# Reading an Interface on a Peroxide Reductase, One Edit at a Time

The target is an alkyl hydroperoxide reductase from Gammaproteobacteria, possibly just one domain of it: MTYNTSAEQAPEFTLKTELGETVSLSDYKGKPLILHFWATWCPYCKKLQPGLDTLYTKYKTQGLEVLAVSLWEDQDATPQAELNSRGWHFKTVINGDEIHKQFAVVGTPTTFFISKTGEIVYKTSDSDPHSPNLEKAVKMIVK

The binder is an 89-residue miniprotein, which starts as: DQEEELREILSEADYDADKLLVYDDEENGVRAYKVGNLEVFVKKSGYLEMYFKARPILSADNSPAVPGFGLEAIREFFRENPEYRALYQ

In silico complex, binder last:
Amino acid sequence: MTYNTSAEQAPEFTLKTELGETVSLSDYKGKPLILHFWATWCPYCKKLQPGLDTLYTKYKTQGLEVLAVSLWEDQDATPQAELNSRGWHFKTVINGDEIHKQFAVVGTPTTFFISKTGEIVYKTSDSDPHSPNLEKAVKMIVK
Amino acid sequence: DQEEELREILSEADYDADKLLVYDDEENGVRAYKVGNLEVFVKKSGYLEMYFKARPILSADNSPAVPGFGLEAIREFFRENPEYRALYQ
């Protein structure tokens, strides 16, 4: 049974960027958030990310934040440099291996749309960057 | 040989191994294996990820430090999730 119809709170976490900056879910309290689980070697993540970046750019003046969570990486991976080289404007934390089970993530991409009050409004593993469900979910969480 | 063993695993899951497409995706540093609705992307130095209808269904450690672990995870996946075998589709 797959449901997320009301009041499910995103689990709290604290992870770091590859430069050591600490990032917690609670840093986004009061802000609508796209939480995007990905890996640098994931082709479907590469397909989806332009759509997430477009939405980030379009809705950031309404407070939308995007946080990527990299997981299942080789030791020498540089996920933030990879996002930057692809032209995307959002930040990533690393070692999502520590939290993927709390979010029931079995693979990448898996993307959560989280309201200003921390509720998971929509979860998807769809990689279509033009899916209308992405923008529909953003409109719900920015309100 | 990972390809040969993967063909065996996929045949055990009722996929037509003779139709398996295998190629290197240089941009992503993976070898891709595709048959029907199933795709497996394998990093020789790290993880693999399996997709059904372009949605991820399994990720597993495939590093050289644990030879065969990733492929055995795929075999166990089809044992535990028979709805992803070709004959259930």

Enzymes of this family break down peroxides. Every structure and every outcome below is computed, not measured in a lab.

The site on the target is built mostly from loops. W41 and W72 offer broad aromatic surface, with P43 and Y44 close by on a helix. Around them are charged residues: K46 on the helix, and D74, D76 and D126 in loops. G107 and T108 form another loop patch.

The starting binder meets this surface mainly with its strands. Its V30, K43, Y47 and E49 all touch target W41, its E27 pairs with K46, and its K43 pairs with D74. Each variant below is compared with the incumbent, the best design so far, and replaces it only if it is predicted to bind better.

## 1. V30N

The first edit is V to N at position 30, on the binder's second strand. Predicted affinity falls, and the starting design remains the incumbent. V30 rests against the target's W41, while N30 instead hydrogen-bonds to W41's backbone. The likely reason is that a polar side chain suits this aromatic neighbor less well than a greasy one.

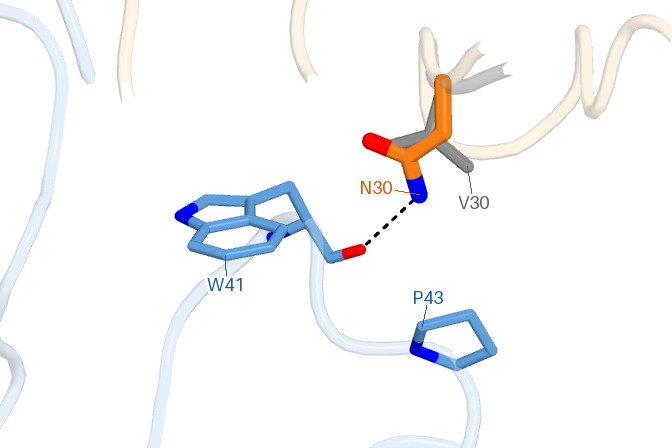
Binder V30N beside target W41 and P43, with the old side chain in gray, the new one in orange and the target in blue. Here and below, any dashes link polar atoms that lie close in one sampled model; the text counts only contacts that most of the models share.

## 2. S45A

The next edit is S to A at position 45, in a binder loop. This variant scores far below the incumbent, which stays. S45 hydrogen-bonds to the target's D74. Alanine cannot do that with its side chain, which probably matters beside a charged residue. The model is unsure how this variant sits, so its new contacts can't be read.

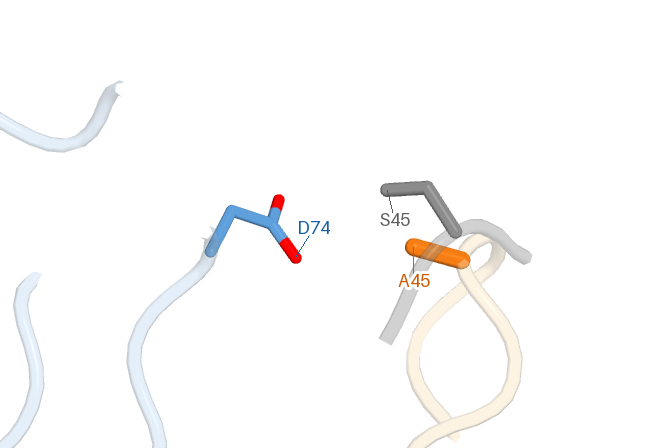
Binder S45A, with target D74.

## 3. E27W

Here E becomes W at position 27, in a loop near the target's K46. The variant is a poorer predicted binder, so E27 is kept. E27 forms a salt bridge with K46, whereas W27 makes only slight contact with it. Losing that pairing of opposite charges plausibly explains the drop. Binder R55 gains a salt bridge with target D126, but this doesn't make up the difference.

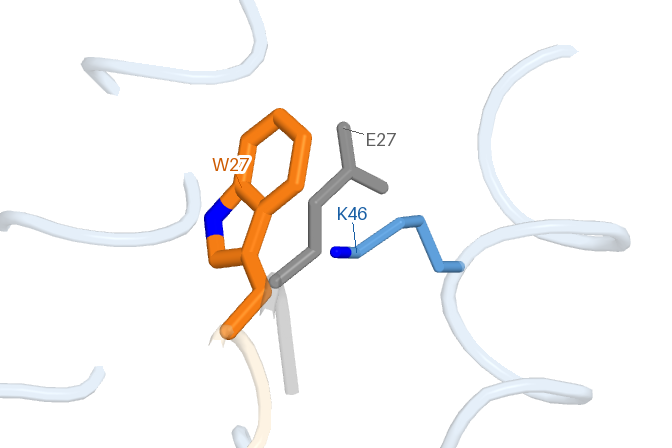
Binder E27W, with target K46.

## 4. D25F

This edit is D to F at position 25, on the first strand. The variant ranks lower, and the incumbent is unchanged. D25 only grazes the target's P43, and F25 covers it more fully. Meanwhile, binder N28 loses its own contact with P43, and R55 loses its contact with D126. The new aromatic contact may simply come at the expense of others.

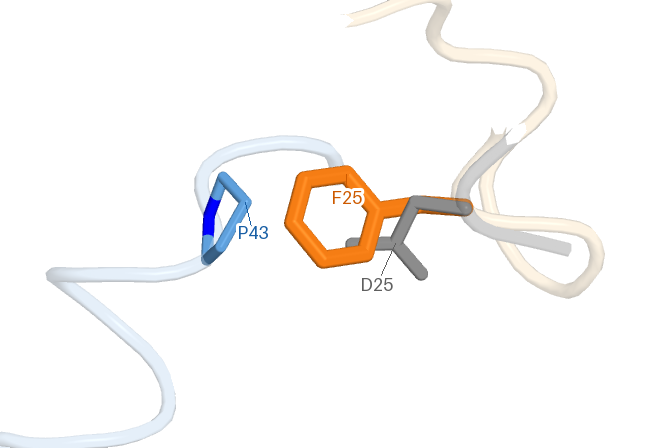
Binder D25F, with target P43.

## 5. E49M

At position 49, on the fourth strand, E becomes M. Predicted affinity rises, and this variant becomes the incumbent. E49 touches W41, G107 and T108 and makes two hydrogen bonds to T108, one of them to its backbone. M49 gives up both bonds, keeps the three neighbors and adds W72. A nonpolar side chain probably suits the two tryptophans better than a charged one. The R55 to D126 salt bridge appears too, though it also formed in the weaker-scoring E27W variant.

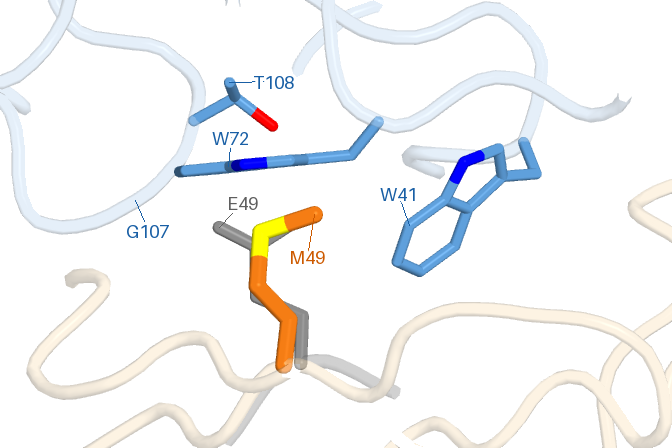
Binder E49M among target W41, W72, G107 and T108.

## 6. S45K

Position 45 returns, now as S to K, with M49 in place. The variant scores far below the incumbent and is dropped. K45 still touches D74 but no longer hydrogen-bonds to it, even though its positive charge should suit an aspartate. Nearby, E27 loses its salt bridge with K46 and N28 its hydrogen bond to the same residue. Lysine's greater length may be what disturbs this corner.

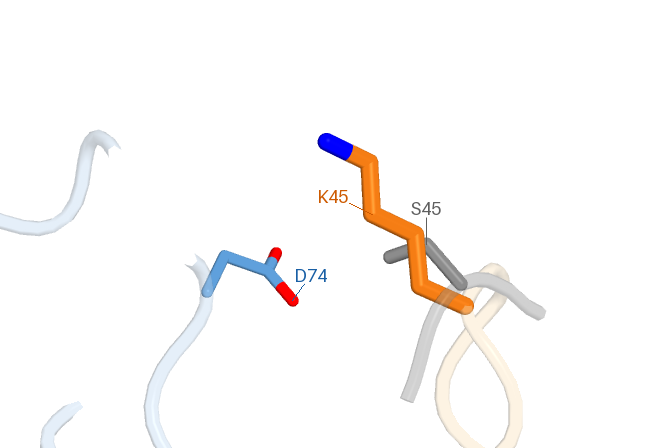
Binder S45K, with target D74.

## 7. P56R

The edit is P to R at position 56, on the fifth strand. Predicted affinity falls steeply, and P56 stays. The proline sits against G107, T108 and S125 of the target. A long, charged arginine is probably a poor substitute for a compact, nonpolar residue there. The variant's predicted placement is too uncertain to say what R56 touches.

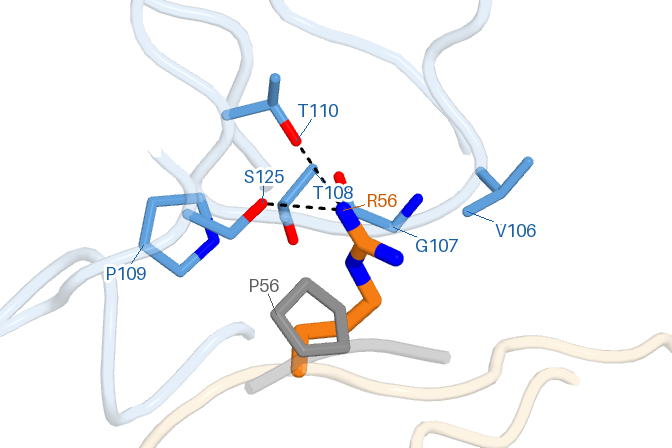
Binder P56R near target V106, G107, T108, P109, T110 and S125.

## 8. G46N

G becomes N at position 46, where the fourth strand begins. It is a much poorer predicted binder, and the incumbent holds. G46 lies at the edge of D74, and N46 finds no lasting contact of its own. Y47 gains contact with E73, including a hydrogen bond to its backbone, but E27 and N28 both lose their bonds to K46, and N28 also leaves W41. Glycine has no side chain, so any replacement adds bulk, which may be the problem.

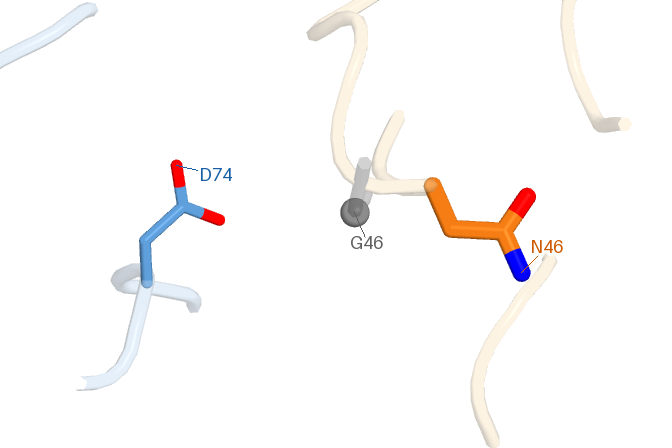
Binder G46N, with target D74.

## 9. I57F

This edit is I to F at position 57, on the fifth strand. The variant ranks far lower and is not kept. Both side chains make only marginal contact with the target's V106, so the direct contacts don't explain the result. The changes lie elsewhere: E27 and N28 again lose their bonds to K46, while Y23, Y47 and L58 pick up new contacts. Phenylalanine's extra size may be pushing on the binder itself.

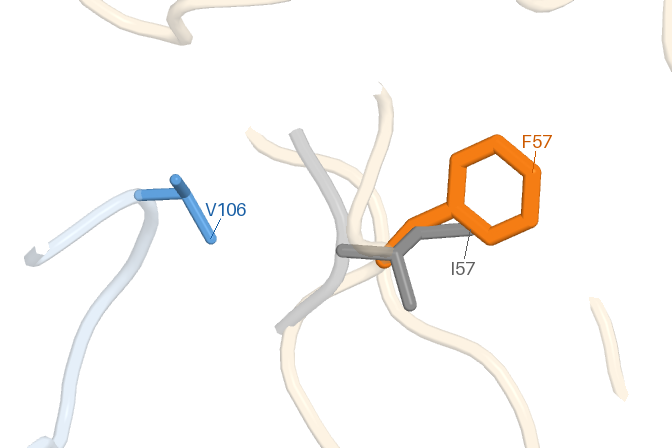
Binder I57F, with target V106.

## 10. D25F, on the current incumbent

D to F at position 25 is tried again, this time alongside M49. Now its score is level with the incumbent's, which stays in place. F25 covers P43 as before, and N28 loses its hydrogen bond to K46. The gain and the loss may roughly cancel. The same edit scored lower on the starting design, so its effect seems to depend on the background.

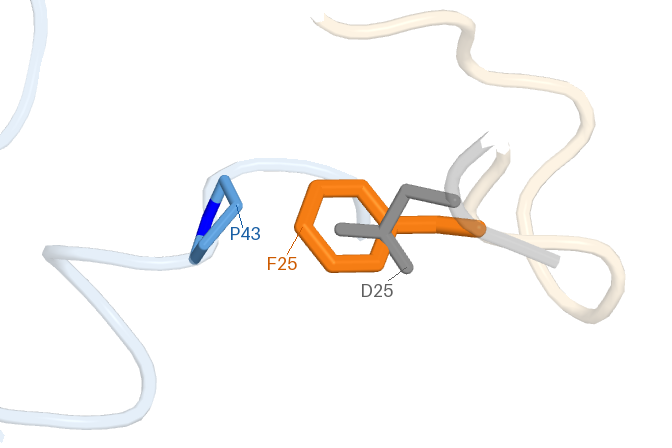
Binder D25F in the M49 background, with target P43.

## 11. K43E

At position 43, on the third strand, K becomes E. Predicted affinity falls sharply, and K43 is retained. The lysine lies along W41 and forms a salt bridge with D74. Glutamate reverses the charge, and two negative side chains should repel each other here. The model gives no trustworthy placement for this variant, so the repulsion is inferred, not seen.

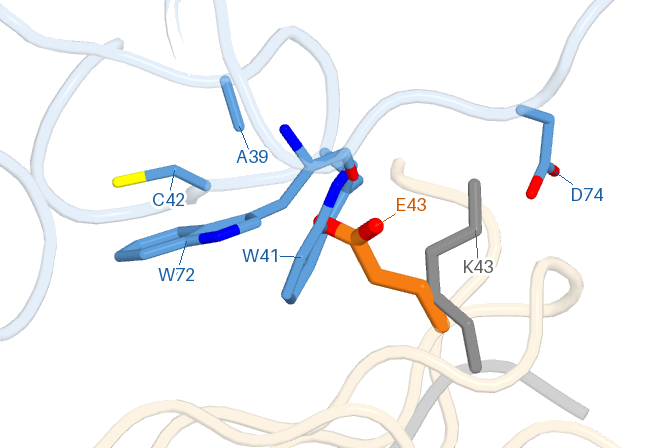
Binder K43E, laid onto the earlier design's pose, near target A39, W41, C42, W72 and D74.

## 12. M49W

The edit is M to W at position 49, the site already changed once. This variant scores far below the incumbent, so M49 remains. The methionine reaches W41, W72, G107 and T108, but W49 keeps only W41. Y47 also loses its contact with W41, and S59 loses a backbone hydrogen bond with V106. Tryptophan is nonpolar enough, so its bulk is the likelier fault.

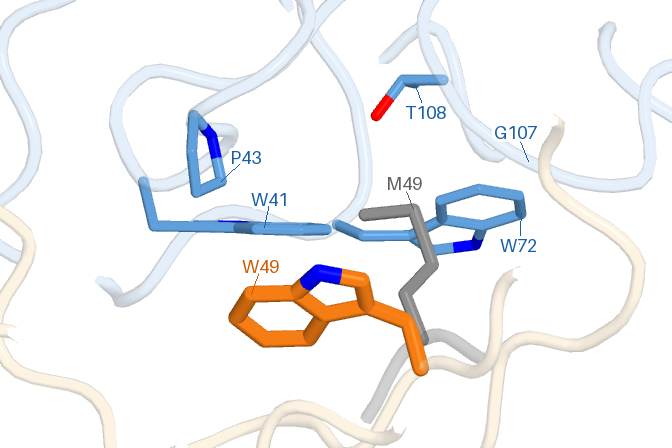
Binder M49W, with target W41, P43, W72, G107 and T108.

## 13. S59Y

S becomes Y at position 59, on the fifth strand. Predicted affinity hardly moves, and the incumbent stays. Both residues touch W72 and keep the backbone-to-backbone hydrogen bond with V106. What goes is the serine side chain's own bond to V106's backbone. Tyrosine's larger aromatic surface may offset that loss.

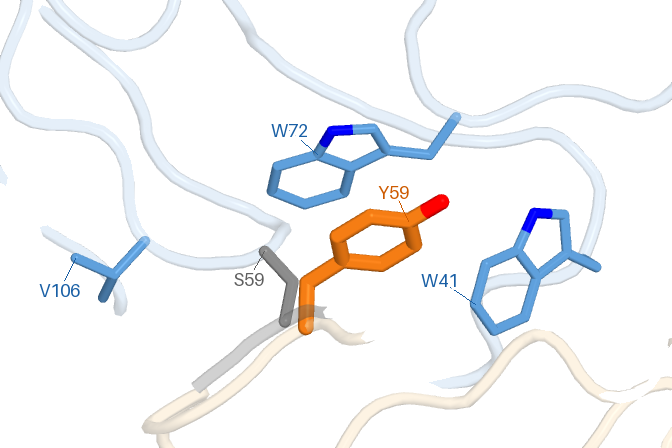
Binder S59Y, with target W41, W72 and V106.

## 14. L58I

This one is L to I at position 58, also on the fifth strand. The two designs score about equally, and L58 is kept. Either side chain only brushes V106. Leucine and isoleucine are equal in size and both greasy, so little change is unsurprising.

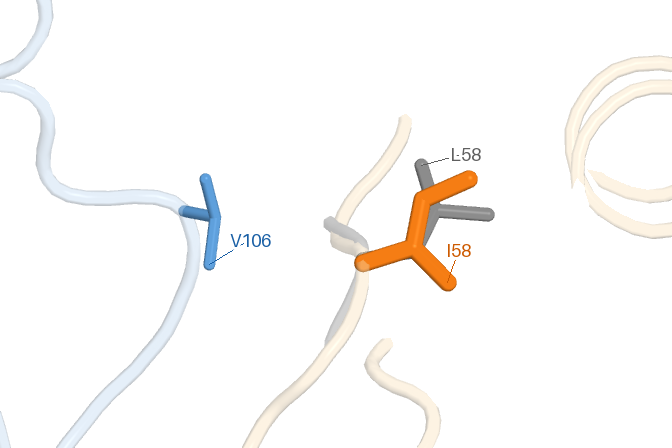
Binder L58I, with target V106.

## 15. F41I

Position 41, on the third strand, goes from F to I. The variant is as good a predicted binder as the incumbent, but no better, so F41 stays. F41 touches P43 and Y44, while I41 keeps P43 and exchanges Y44 for W41. Both side chains are nonpolar, which seems to be enough here.

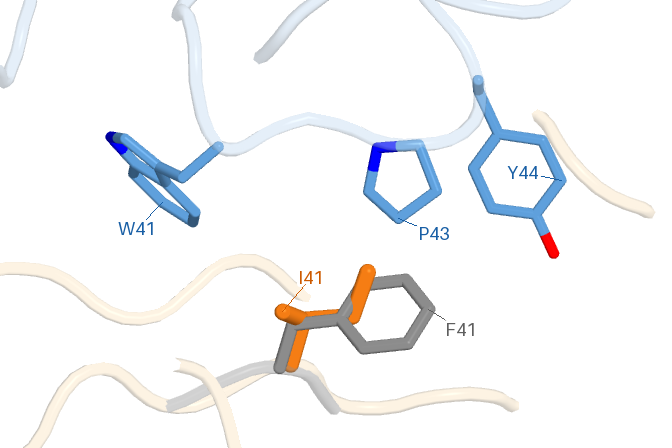
Binder F41I, with target W41, P43 and Y44.

## 16. G46K

G46 is edited again, this time to K. Predicted affinity drops a long way, and the glycine remains. K46 of the binder, like the glycine, only skims D74, and the whole binder shifts. Its neighbor K44 gains salt bridges with D74 and D76, yet E27 and N28 lose their bonds to the target's own K46. As with asparagine, the added side chain is the probable cause.

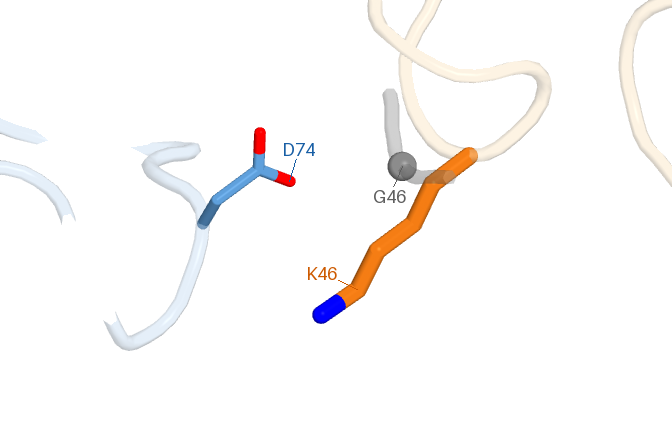
Binder G46K, with target D74.

## 17. D25S

D becomes S at position 25. It ranks on a par with the incumbent, which is unchanged. D25's slight contact with P43 disappears, and N28 loses its hydrogen bond to K46. A small polar residue does no evident harm where the original contributes so little.

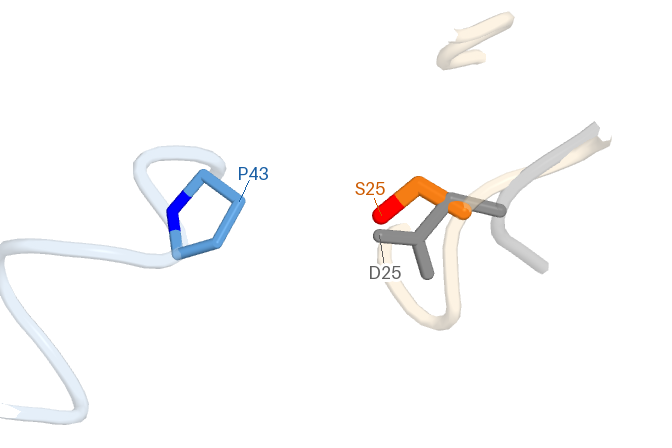
Binder D25S, with target P43.

## 18. A54G

The edit is A to G at position 54, in a loop. There is no real difference in predicted affinity, and A54 is kept. Alanine rests against Y44, while glycine has only faint contact with Y44, S125 and S127. The side chain lost is just a methyl group, which fits the small effect.

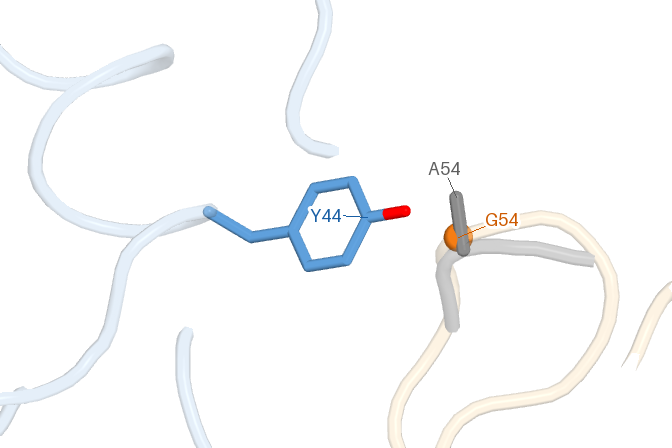
Binder A54G, with target Y44.

## 19. K43N

Position 43 changes from K to N. The variant scores above the incumbent and takes its place. The salt bridge with D74 is gone, but N43 still touches W41 and now hydrogen-bonds to both D74 and the backbone of W72. The backbones of K44 and S45 also bond to D74. A shorter, neutral, polar side chain probably lets the binder come closer to this aspartate.

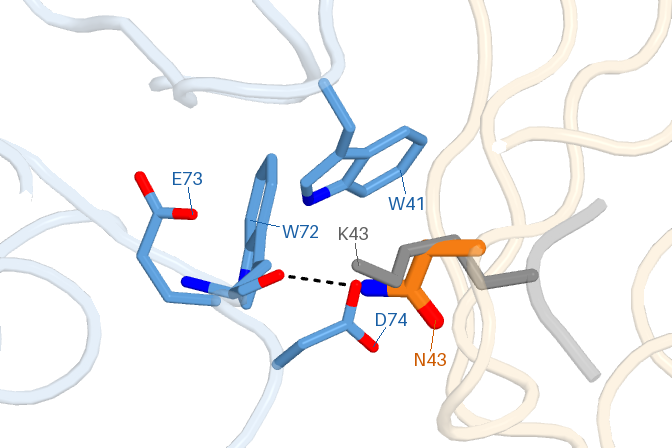
Binder K43N, with target W41, W72, E73 and D74.

## The final design

The best design carries two edits, E49M and K43N, and its predicted affinity is far higher than the starting design's: DQEEELREILSEADYDADKLLVYDDEENGVRAYKVGNLEVFVNKSGYLMMYFKARPILSADNSPAVPGFGLEAIREFFRENPEYRALYQ

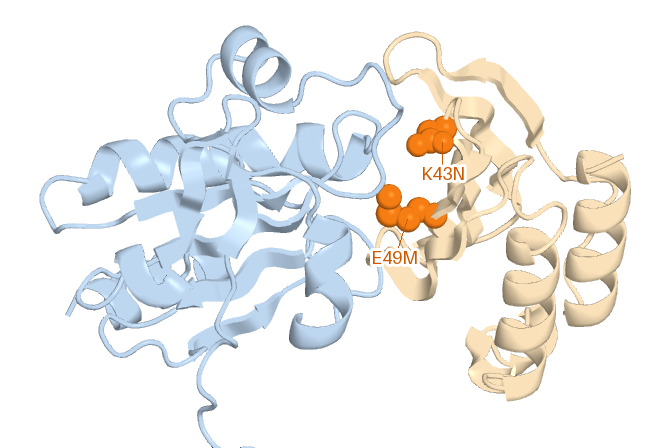
The whole final complex, with the target in pale blue, the binder in pale orange and the two changed side chains as orange spheres.

## What this target wants from a binder

The predictions favor a close, polar grip on the target's D74. At position 43, a neutral asparagine scores above lysine, and glutamate falls far behind. At 45, serine beats both alanine and lysine, so a small side chain that can hydrogen-bond looks best.

The tryptophans W41 and W72 favor nonpolar cover of moderate size. Methionine at 49 outscores both charged glutamate and bulky tryptophan, and valine at 30 outscores asparagine. At 56, proline is far ahead of arginine beside G107 and T108.

Target K46 wants an acid opposite it. Replacing E27 lowers predicted affinity, and its salt bridge is also missing in several of the weakest variants. N28's hydrogen bond to K46 seems less critical, since both position 25 variants that lose it score level with the incumbent.

Some places are best left alone. Glycine at 46 tolerated neither asparagine nor lysine, and phenylalanine at 57 cost a great deal despite little direct contact. Positions 41, 54, 58 and 59 accepted the single change tried at each, with no gain. Position 25 is also forgiving in the later background, though phenylalanine scored lower there at the start. Y47, E39 and Y51 make contacts in the final model but were never varied, so their importance remains open.